Mutating a minibinder against a bacterial DNA-binding protein

The target is a small bacterial DNA-binding protein. Its site consists of an exposed β-strand and the helices that follow it, which present a hydrophobic surface bordered by charged side chains.

The target sequence is MNQATKTSSRGSPKREKEKVRLSLDISTEANALLEKLAEQIGGTKSEVLRKAIALMEVAVEAKRQGKKFGIADKDQQLATEIIGL

The starting binder, 93 residues long, is SNALILLALFGLVAIIIYAAFGGGPPPPPEPPEESFEVEFDEDEAERIRRLARRARRLFARFFRSNPEATREFERIQGPRKARRIIRYIYRAA

The two are predicted to dock like this:
Amino acid sequence: MNQATKTSSRGSPKREKEKVRLSLDISTEANALLEKLAEQIGGTKSEVLRKAIALMEVAVEAKRQGKKFGIADKDQQLATEIIGL
Amino acid sequence: SNALILLALFGLVAIIIYAAFGGGPPPPPEPPEESFEVEFDEDEAERIRRLARRARRLFARFFRSNPEATREFERIQGPRKARRIIRYIYRAA
């Protein structure tokens, strides 16, 4: 399977070296939402996407271990954020 | 609301997976679209590959269990493209 090989030609030195470029086609409304998320984290749209990928992998791994993954109300808002570190 | 947060998470990752592995250019979008380039390092690219392989059941369950979120994803990204993304994720193999 050619993961990430679409635009991932390394171009420079080694191969897919360490970077993969993807071109995302998103609606203007979706892009506006993505920009709003970027503002909320004080970062870029790319950072929002990177965080979403990392968080999803945490969720997938939790499910693999037989754990639950979800969002809890006020008294558990730390769960929505924690694990990053 | 919790459903919207989960929609953002699953929707964004689904869009990324579709961009990486969905094949061929899509048909004309119903709502207007913007192209946005994002760069991932090798560790991030490996995560995307793992998600594309391992997360299908989780994505399928999310969209099936949250019909409002699915409808909102279809509204925001466009019904044709959203369904294609969901179908690809559901059957990516």

The binder pairs its own strand with target residues V20 to I26 and lays its first two helices against the hydrophobic surface. All structures, and all verdicts on binding, come from computation rather than measurement. Each mutant is built on the current lead and compared with it. Residues belong to the binder unless marked as the target's.

For I16→V with E42→P, the predicted change in binding is an increase. In helix 1, valine keeps the contact with target L49 but gives up target I53. In helix 2, proline trades a backbone hydrogen bond to target E18 for packing against target K17 and E18. It may stiffen the start of the helix, though neither mutation is isolated. This mutant becomes the current lead.

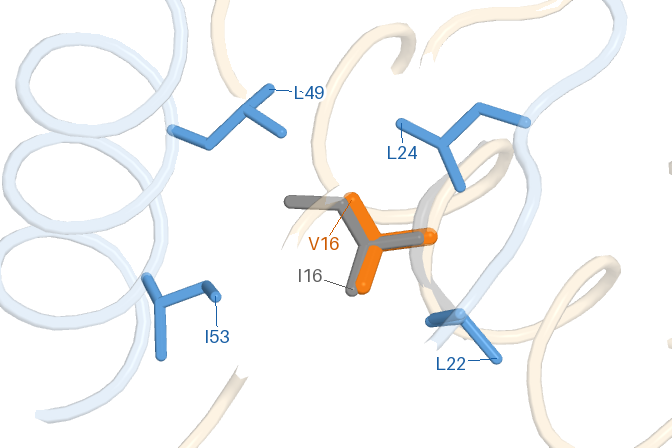
I16→V beside target L22, L24, L49 and I53, with the old side chain gray, the new one orange and target residues blue. Only one of the repeated predictions is pictured each time, with dashes for its possible hydrogen bonds; the text counts only contacts that most of the models share.

The mutant E33→M, I76→A, Q77→S, P79→R is predicted to be strongly affinity-lowering. M33, on the strand, removes a like charge near target D25, but helix 3 loses its hold: I76 and Q77 had hydrogen-bonded around target D25 and S27 and touched target A30 and I26, whereas their replacements make no lasting contact. Neither does R79. The release of helix 3 may be the cost.

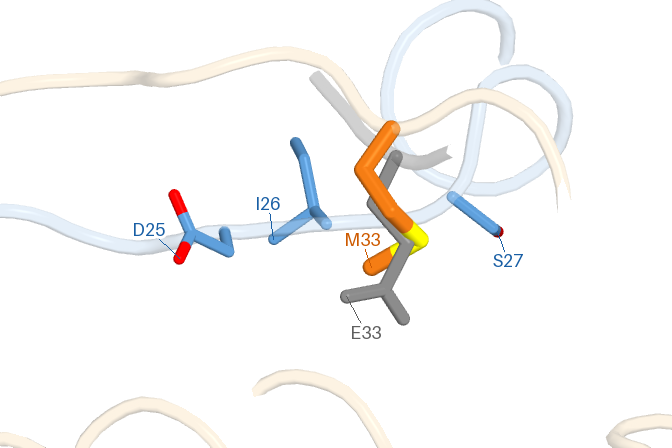
E33→M beside target D25, I26 and S27.

Here E34→S and S35→K are examined. Predicted binding is diminished. S34 preserves strand pairing with target I26 but exchanges the contacts with target N31 for a hydrogen bond to target T28. K35 turns a hydrogen bond with target D25 into a salt bridge, which apparently cannot compensate, perhaps because exposed ion pairs gain little in water.

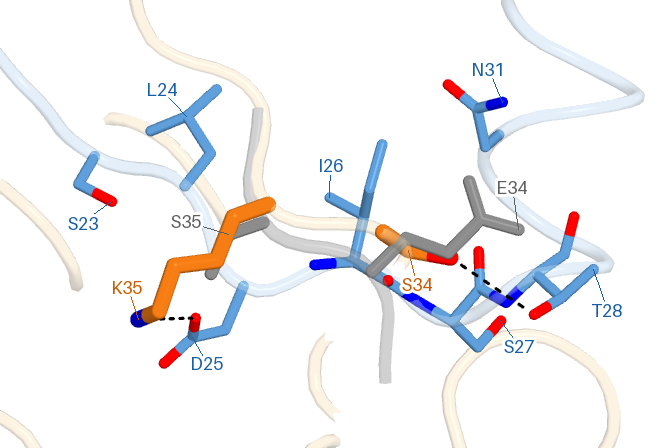
E34→S and S35→K along target S23 to T28, with target N31.

For L12→F with P42→E, the computed change is a decrease. The ring in helix 1 adds target A30 and L33 to leucine's partners, target L34 and L49, but L9 loses target M56, suggesting a nudged helix. E42 regains its backbone bond to target E18 while bringing like charges together.

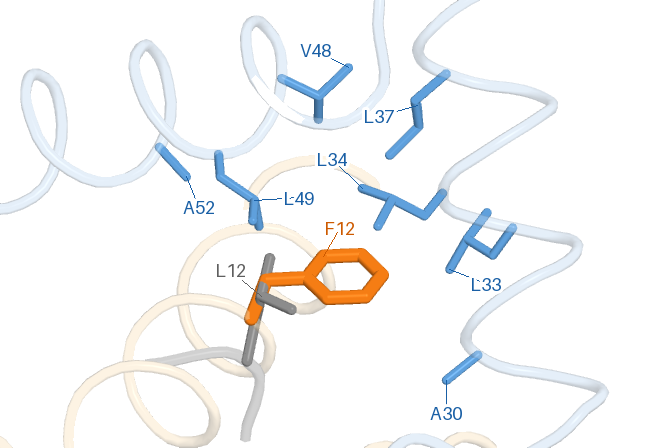
L12→F among target A30, L33, L34, L49 and A52.

The mutant L12→W, F40→Q is modelled as sharply affinity-lowering, and the binder can no longer be placed reliably. Tryptophan may be too large for the space by target L34 and L49, while glutamine puts a polar amide where the strand's phenylalanine covered target L22 and I53.

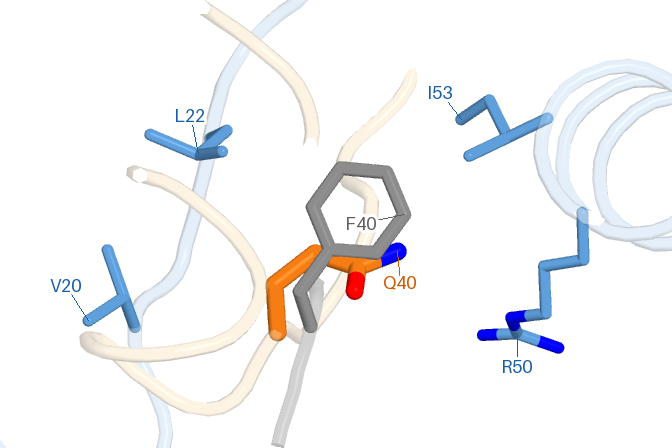
F40→Q with target V20, L22, R50 and I53.

With E33→M, E34→Q, P42→E and Q77→D, predicted binding is greatly diminished. M33 only grazes target D25, and Q34 keeps its strand pairing but loses the hydrogen bond to target N31. E42 again swaps proline's packing for a backbone bond. D77 loses glutamine's contacts and may be repelled by nearby target D25.

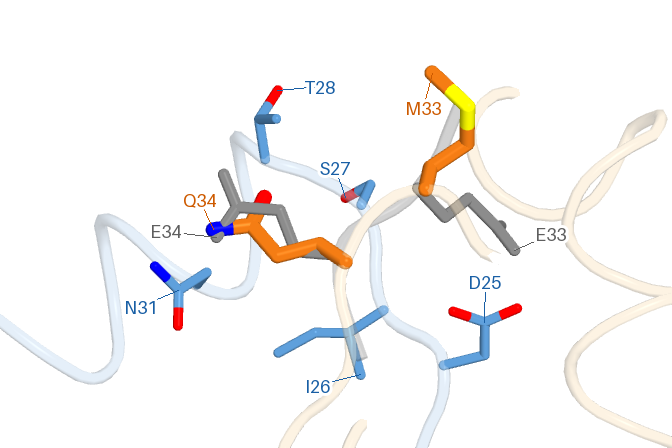
E34→Q and E33→M beside target D25 to T28 and N31.

For A20→M with R75→K, the predicted change is essentially none. Methionine in helix 1 meets target L22 just as alanine did, and lysine in helix 3 gives up the salt bridge to target E29. Either both matter little or their effects cancel. The current lead stays.

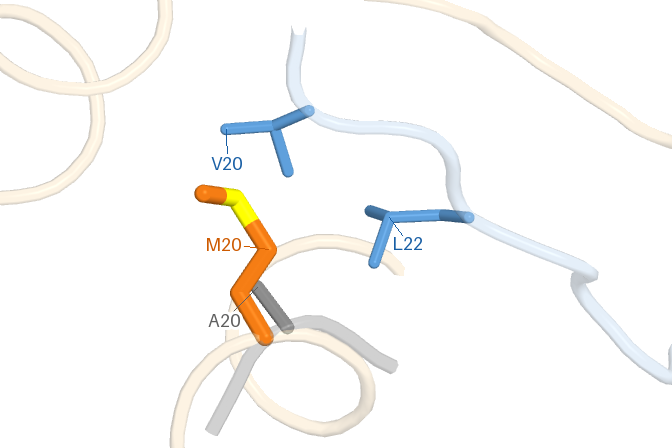
A20→M next to target V20 and L22.

The mutant L9→V, L12→F, V13→I, Q77→F is computed to be affinity-lowering. Valine scarcely reaches target A52 and L55, which L9 had covered along with target M56. I13 gains target I53, but F12 shifts from target L49 toward L33. F77 replaces hydrogen bonds with a contact to target A30. The redistributed bulk seems to fit less well.

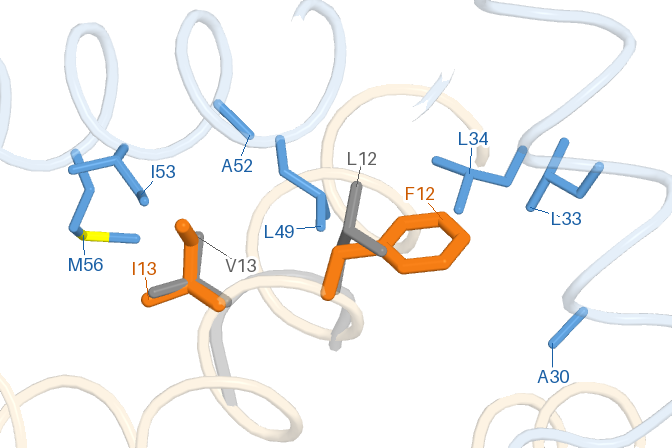
L12→F and V13→I with target L33, L34, L49, A52, I53 and M56.

Here the pair is I15→S and L51→A. Binding is predicted to fall steeply. Serine in helix 1 loses target I26, and alanine in helix 2 retains target E57 but no longer reaches target M56. Both remove hydrophobic bulk, probably leaving the interface poorly filled.

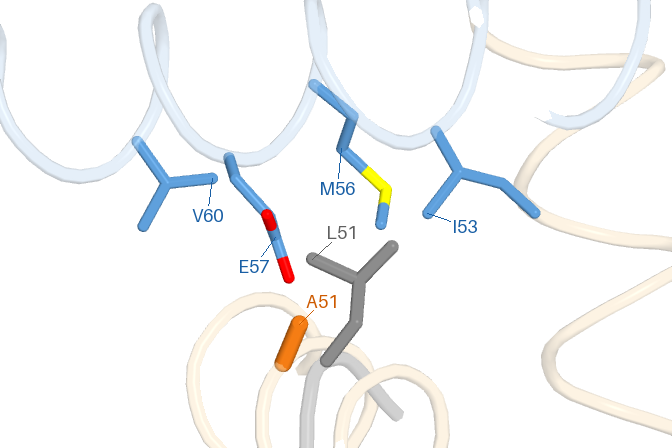
L51→A facing target I53, M56, E57 and V60.

For N2→S, L6→I, L12→Y and R47→E, the predicted change is a large decrease, with no trustworthy placement of the binder. N2 had touched target I71, while L6 had no stable partner. Tyrosine brings bulk and a hydroxyl to a hydrophobic spot, and E47 reverses the charge that paired with target E57. Either could be responsible.

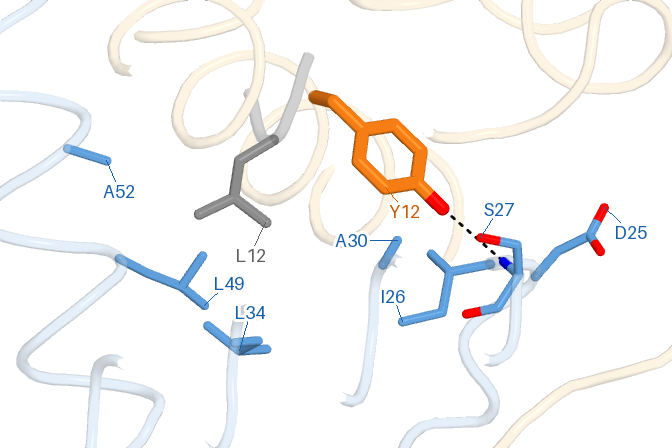
L12→Y near target I26, A30, L34 and L49.

The mutant A8→F, R47→A is expected to be affinity-lowering. Alanine 8 in helix 1 had no lasting contact, and phenylalanine reaches target A30, L33, L34 and L37. In helix 2, however, A47 forfeits the salt bridge to target E57. That loss may outweigh the new packing, or the ring may displace its helix.

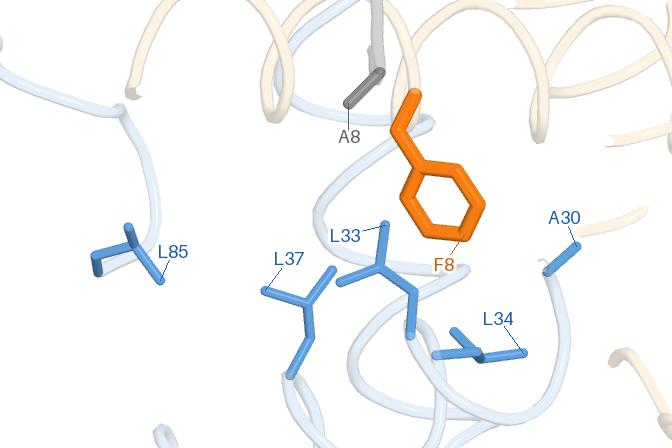
A8→F against target A30, L33, L34 and L37.

With S35→M and R75→Y, modelled binding is much diminished. Methionine rests on target S23 in place of serine's hydrogen bond to target D25, and tyrosine drops the salt bridge to target E29. Since R75→K lost that bridge in a neutral mutant, suspicion falls on methionine or on tyrosine's bulk.

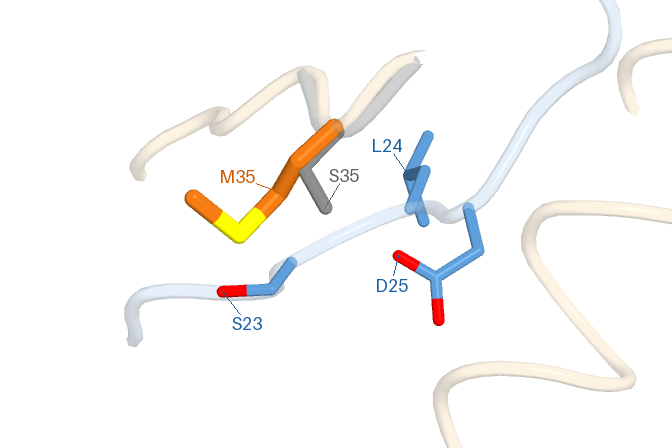
S35→M across from target S23, L24 and D25.

For F62→M with N66→Q, the predicted change is an increase. Neither original residue, in helix 2 and the following loop, held the target. Both replacements touch target I83 in the C-terminal tail, and Q66 hydrogen-bonds to its backbone. These long, flexible side chains appear to recruit the tail, and L6 also gains target I71 and I82. This mutant becomes the current lead.

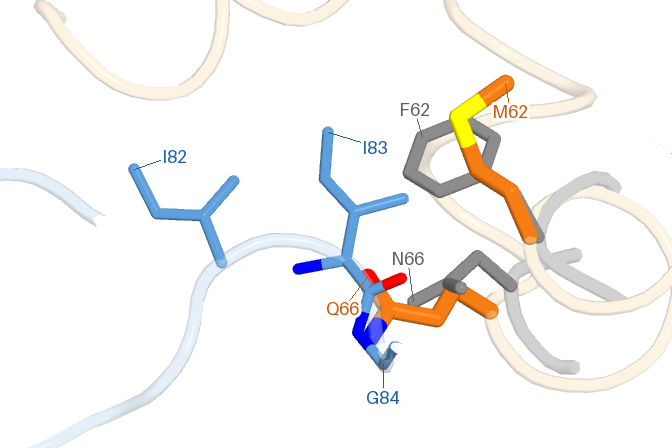
N66→Q and F62→M beside target I82, I83 and G84.

The mutant E33→A, P42→G, R54→N, Q77→V is predicted to be affinity-lowering. A33 stays by target S27 and T28 but loses a hydrogen bond to the latter, and G42 only brushes the residues proline rested on. N54 in helix 2 loses the salt bridge to target E61 and most contact with target V60, while V77 lets go of the target backbone. The losses may add up.

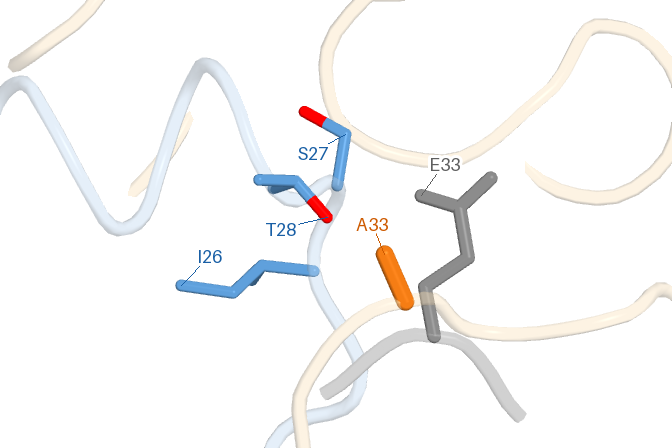
E33→A beside target I26, S27 and T28.

Here F10→I and Q66→N are examined. Computed binding is diminished. F10 in helix 1 spans target L55, M56, F69, I83 and L85, of which isoleucine keeps only M56 and I83. Asparagine, a methylene shorter than glutamine, no longer reaches target I83. Both changes plausibly loosen the grip on the tail.

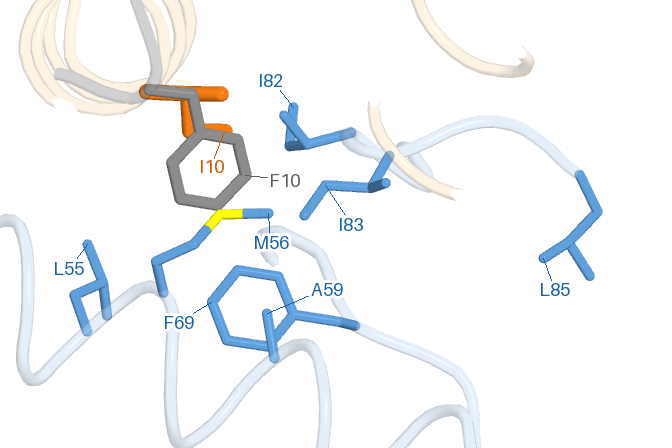
F10→I among target L55, M56, F69, I83 and L85.

For E39→I with A55→V, the predicted change is a large decrease. I39 on the strand retains target K19 and the backbone bond to target R50, and adds target R21. V55 in helix 2 settles against target M56 and V60. These contacts do not explain the drop, although removing an acid from basic surroundings could contribute.

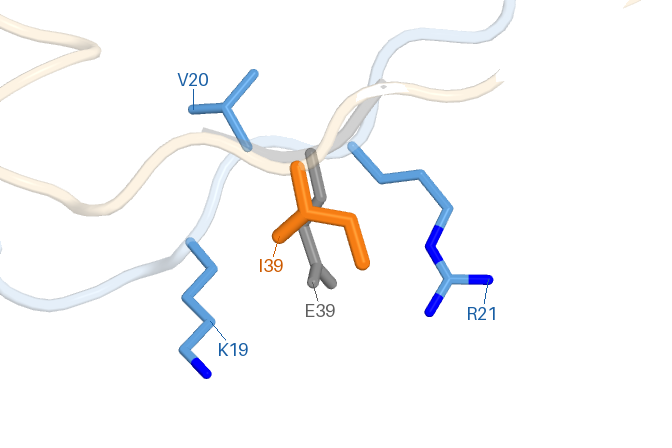
E39→I beside target K19, V20 and R21.

The mutant F36→I, R54→W is modelled as strongly affinity-lowering, and its docking is uncertain. F36 had reached from the strand to target L24, L34, K45 and L49, a space isoleucine probably cannot fill. Tryptophan also cannot replace the salt bridge from R54 to target E61.

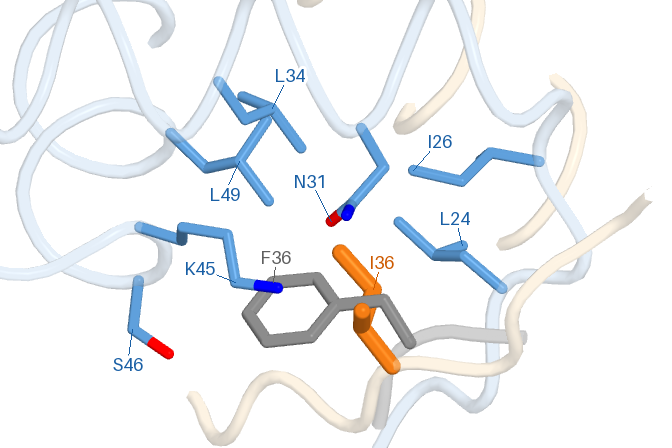
F36→I with target L24, L34, K45 and L49.

With A8→S and F40→I, predicted binding is diminished. Serine, like alanine, only skims target L33. I40 keeps the strand pairing with target V20 and the contact with target L22, but loses target R50 and I53, so the shorter reach is the likelier cause.

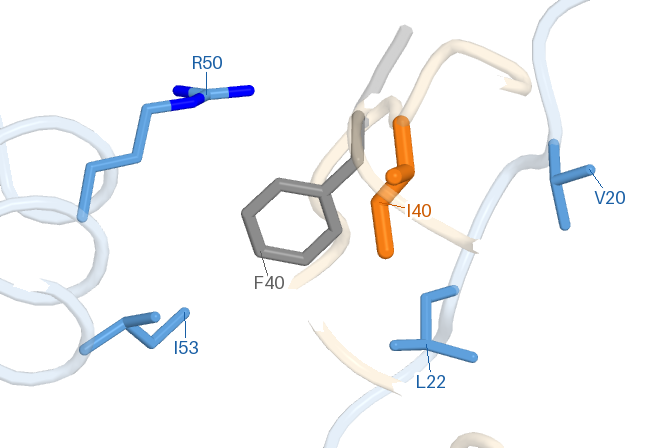
F40→I with target V20, L22, R50 and I53.

For P32→G, D41→S, I76→V and Q77→S, the predicted change is an increase. Glycine, just before the strand, supplies the amide hydrogen that proline lacks and forms backbone bonds with target T28. V76 keeps target A30 and adds a backbone-to-backbone bond with target S27. S41, like aspartate, hardly meets target K19, and S77 gives up glutamine's bonds, which are thus dispensable here. The new backbone pairing may explain the gain, though no mutation is isolated. This mutant becomes the current lead.

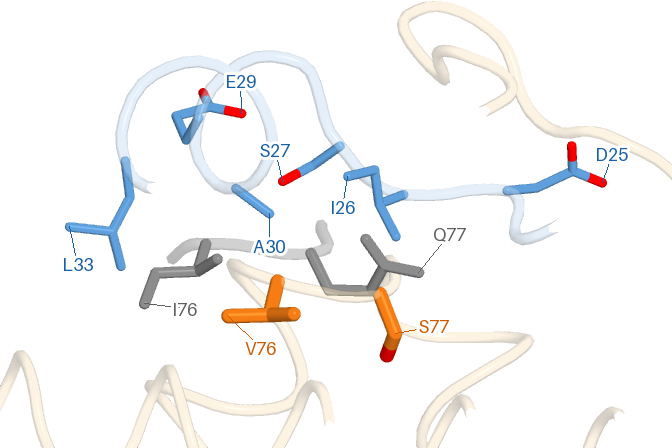
I76→V and Q77→S near target D25, I26, S27 and A30.

That mutant is the best overall, predicted to bind far better than the start and with a confidently modelled interface. It carries I16→V, P32→G, D41→S, E42→P, F62→M, N66→Q, I76→V and Q77→S.

Its sequence is SNALILLALFGLVAIVIYAAFGGGPPPPPEPGEESFEVEFSPDEAERIRRLARRARRLFARMFRSQPEATREFERVSGPRKARRIIRYIYRAA

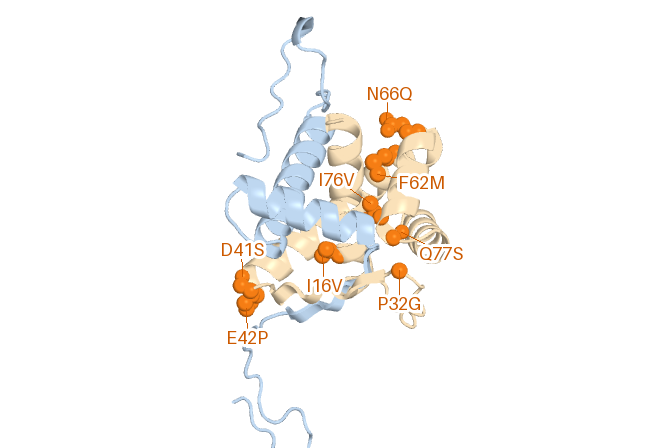
The final complex, with the target pale blue, the binder pale orange and side chains that differ from the start as orange spheres.

Because the mutations came in groups, the preferences at single positions are inferences. The predictions favor a binder strand paired with target V20 to I26, with phenylalanines at 36 and 40 reaching onto the target's helices, and backbone bonds from G32 and V76 to target T28 and S27. On the hydrophobic surface they favor leucine at 9, 12 and 51, isoleucine at 15 and phenylalanine at 10. Around the edges they favor arginines at 47 and 54 opposite target E57 and E61, E34 by target N31, a small polar residue at 35 and proline at 42. Long, flexible residues at 62 and 66 are also favored, although their contacts with the target's tail do not persist in the final model. They argue against aromatic rings at 12, shrinking the hydrophobic anchors or making them polar, and removing or reversing the charge at 47.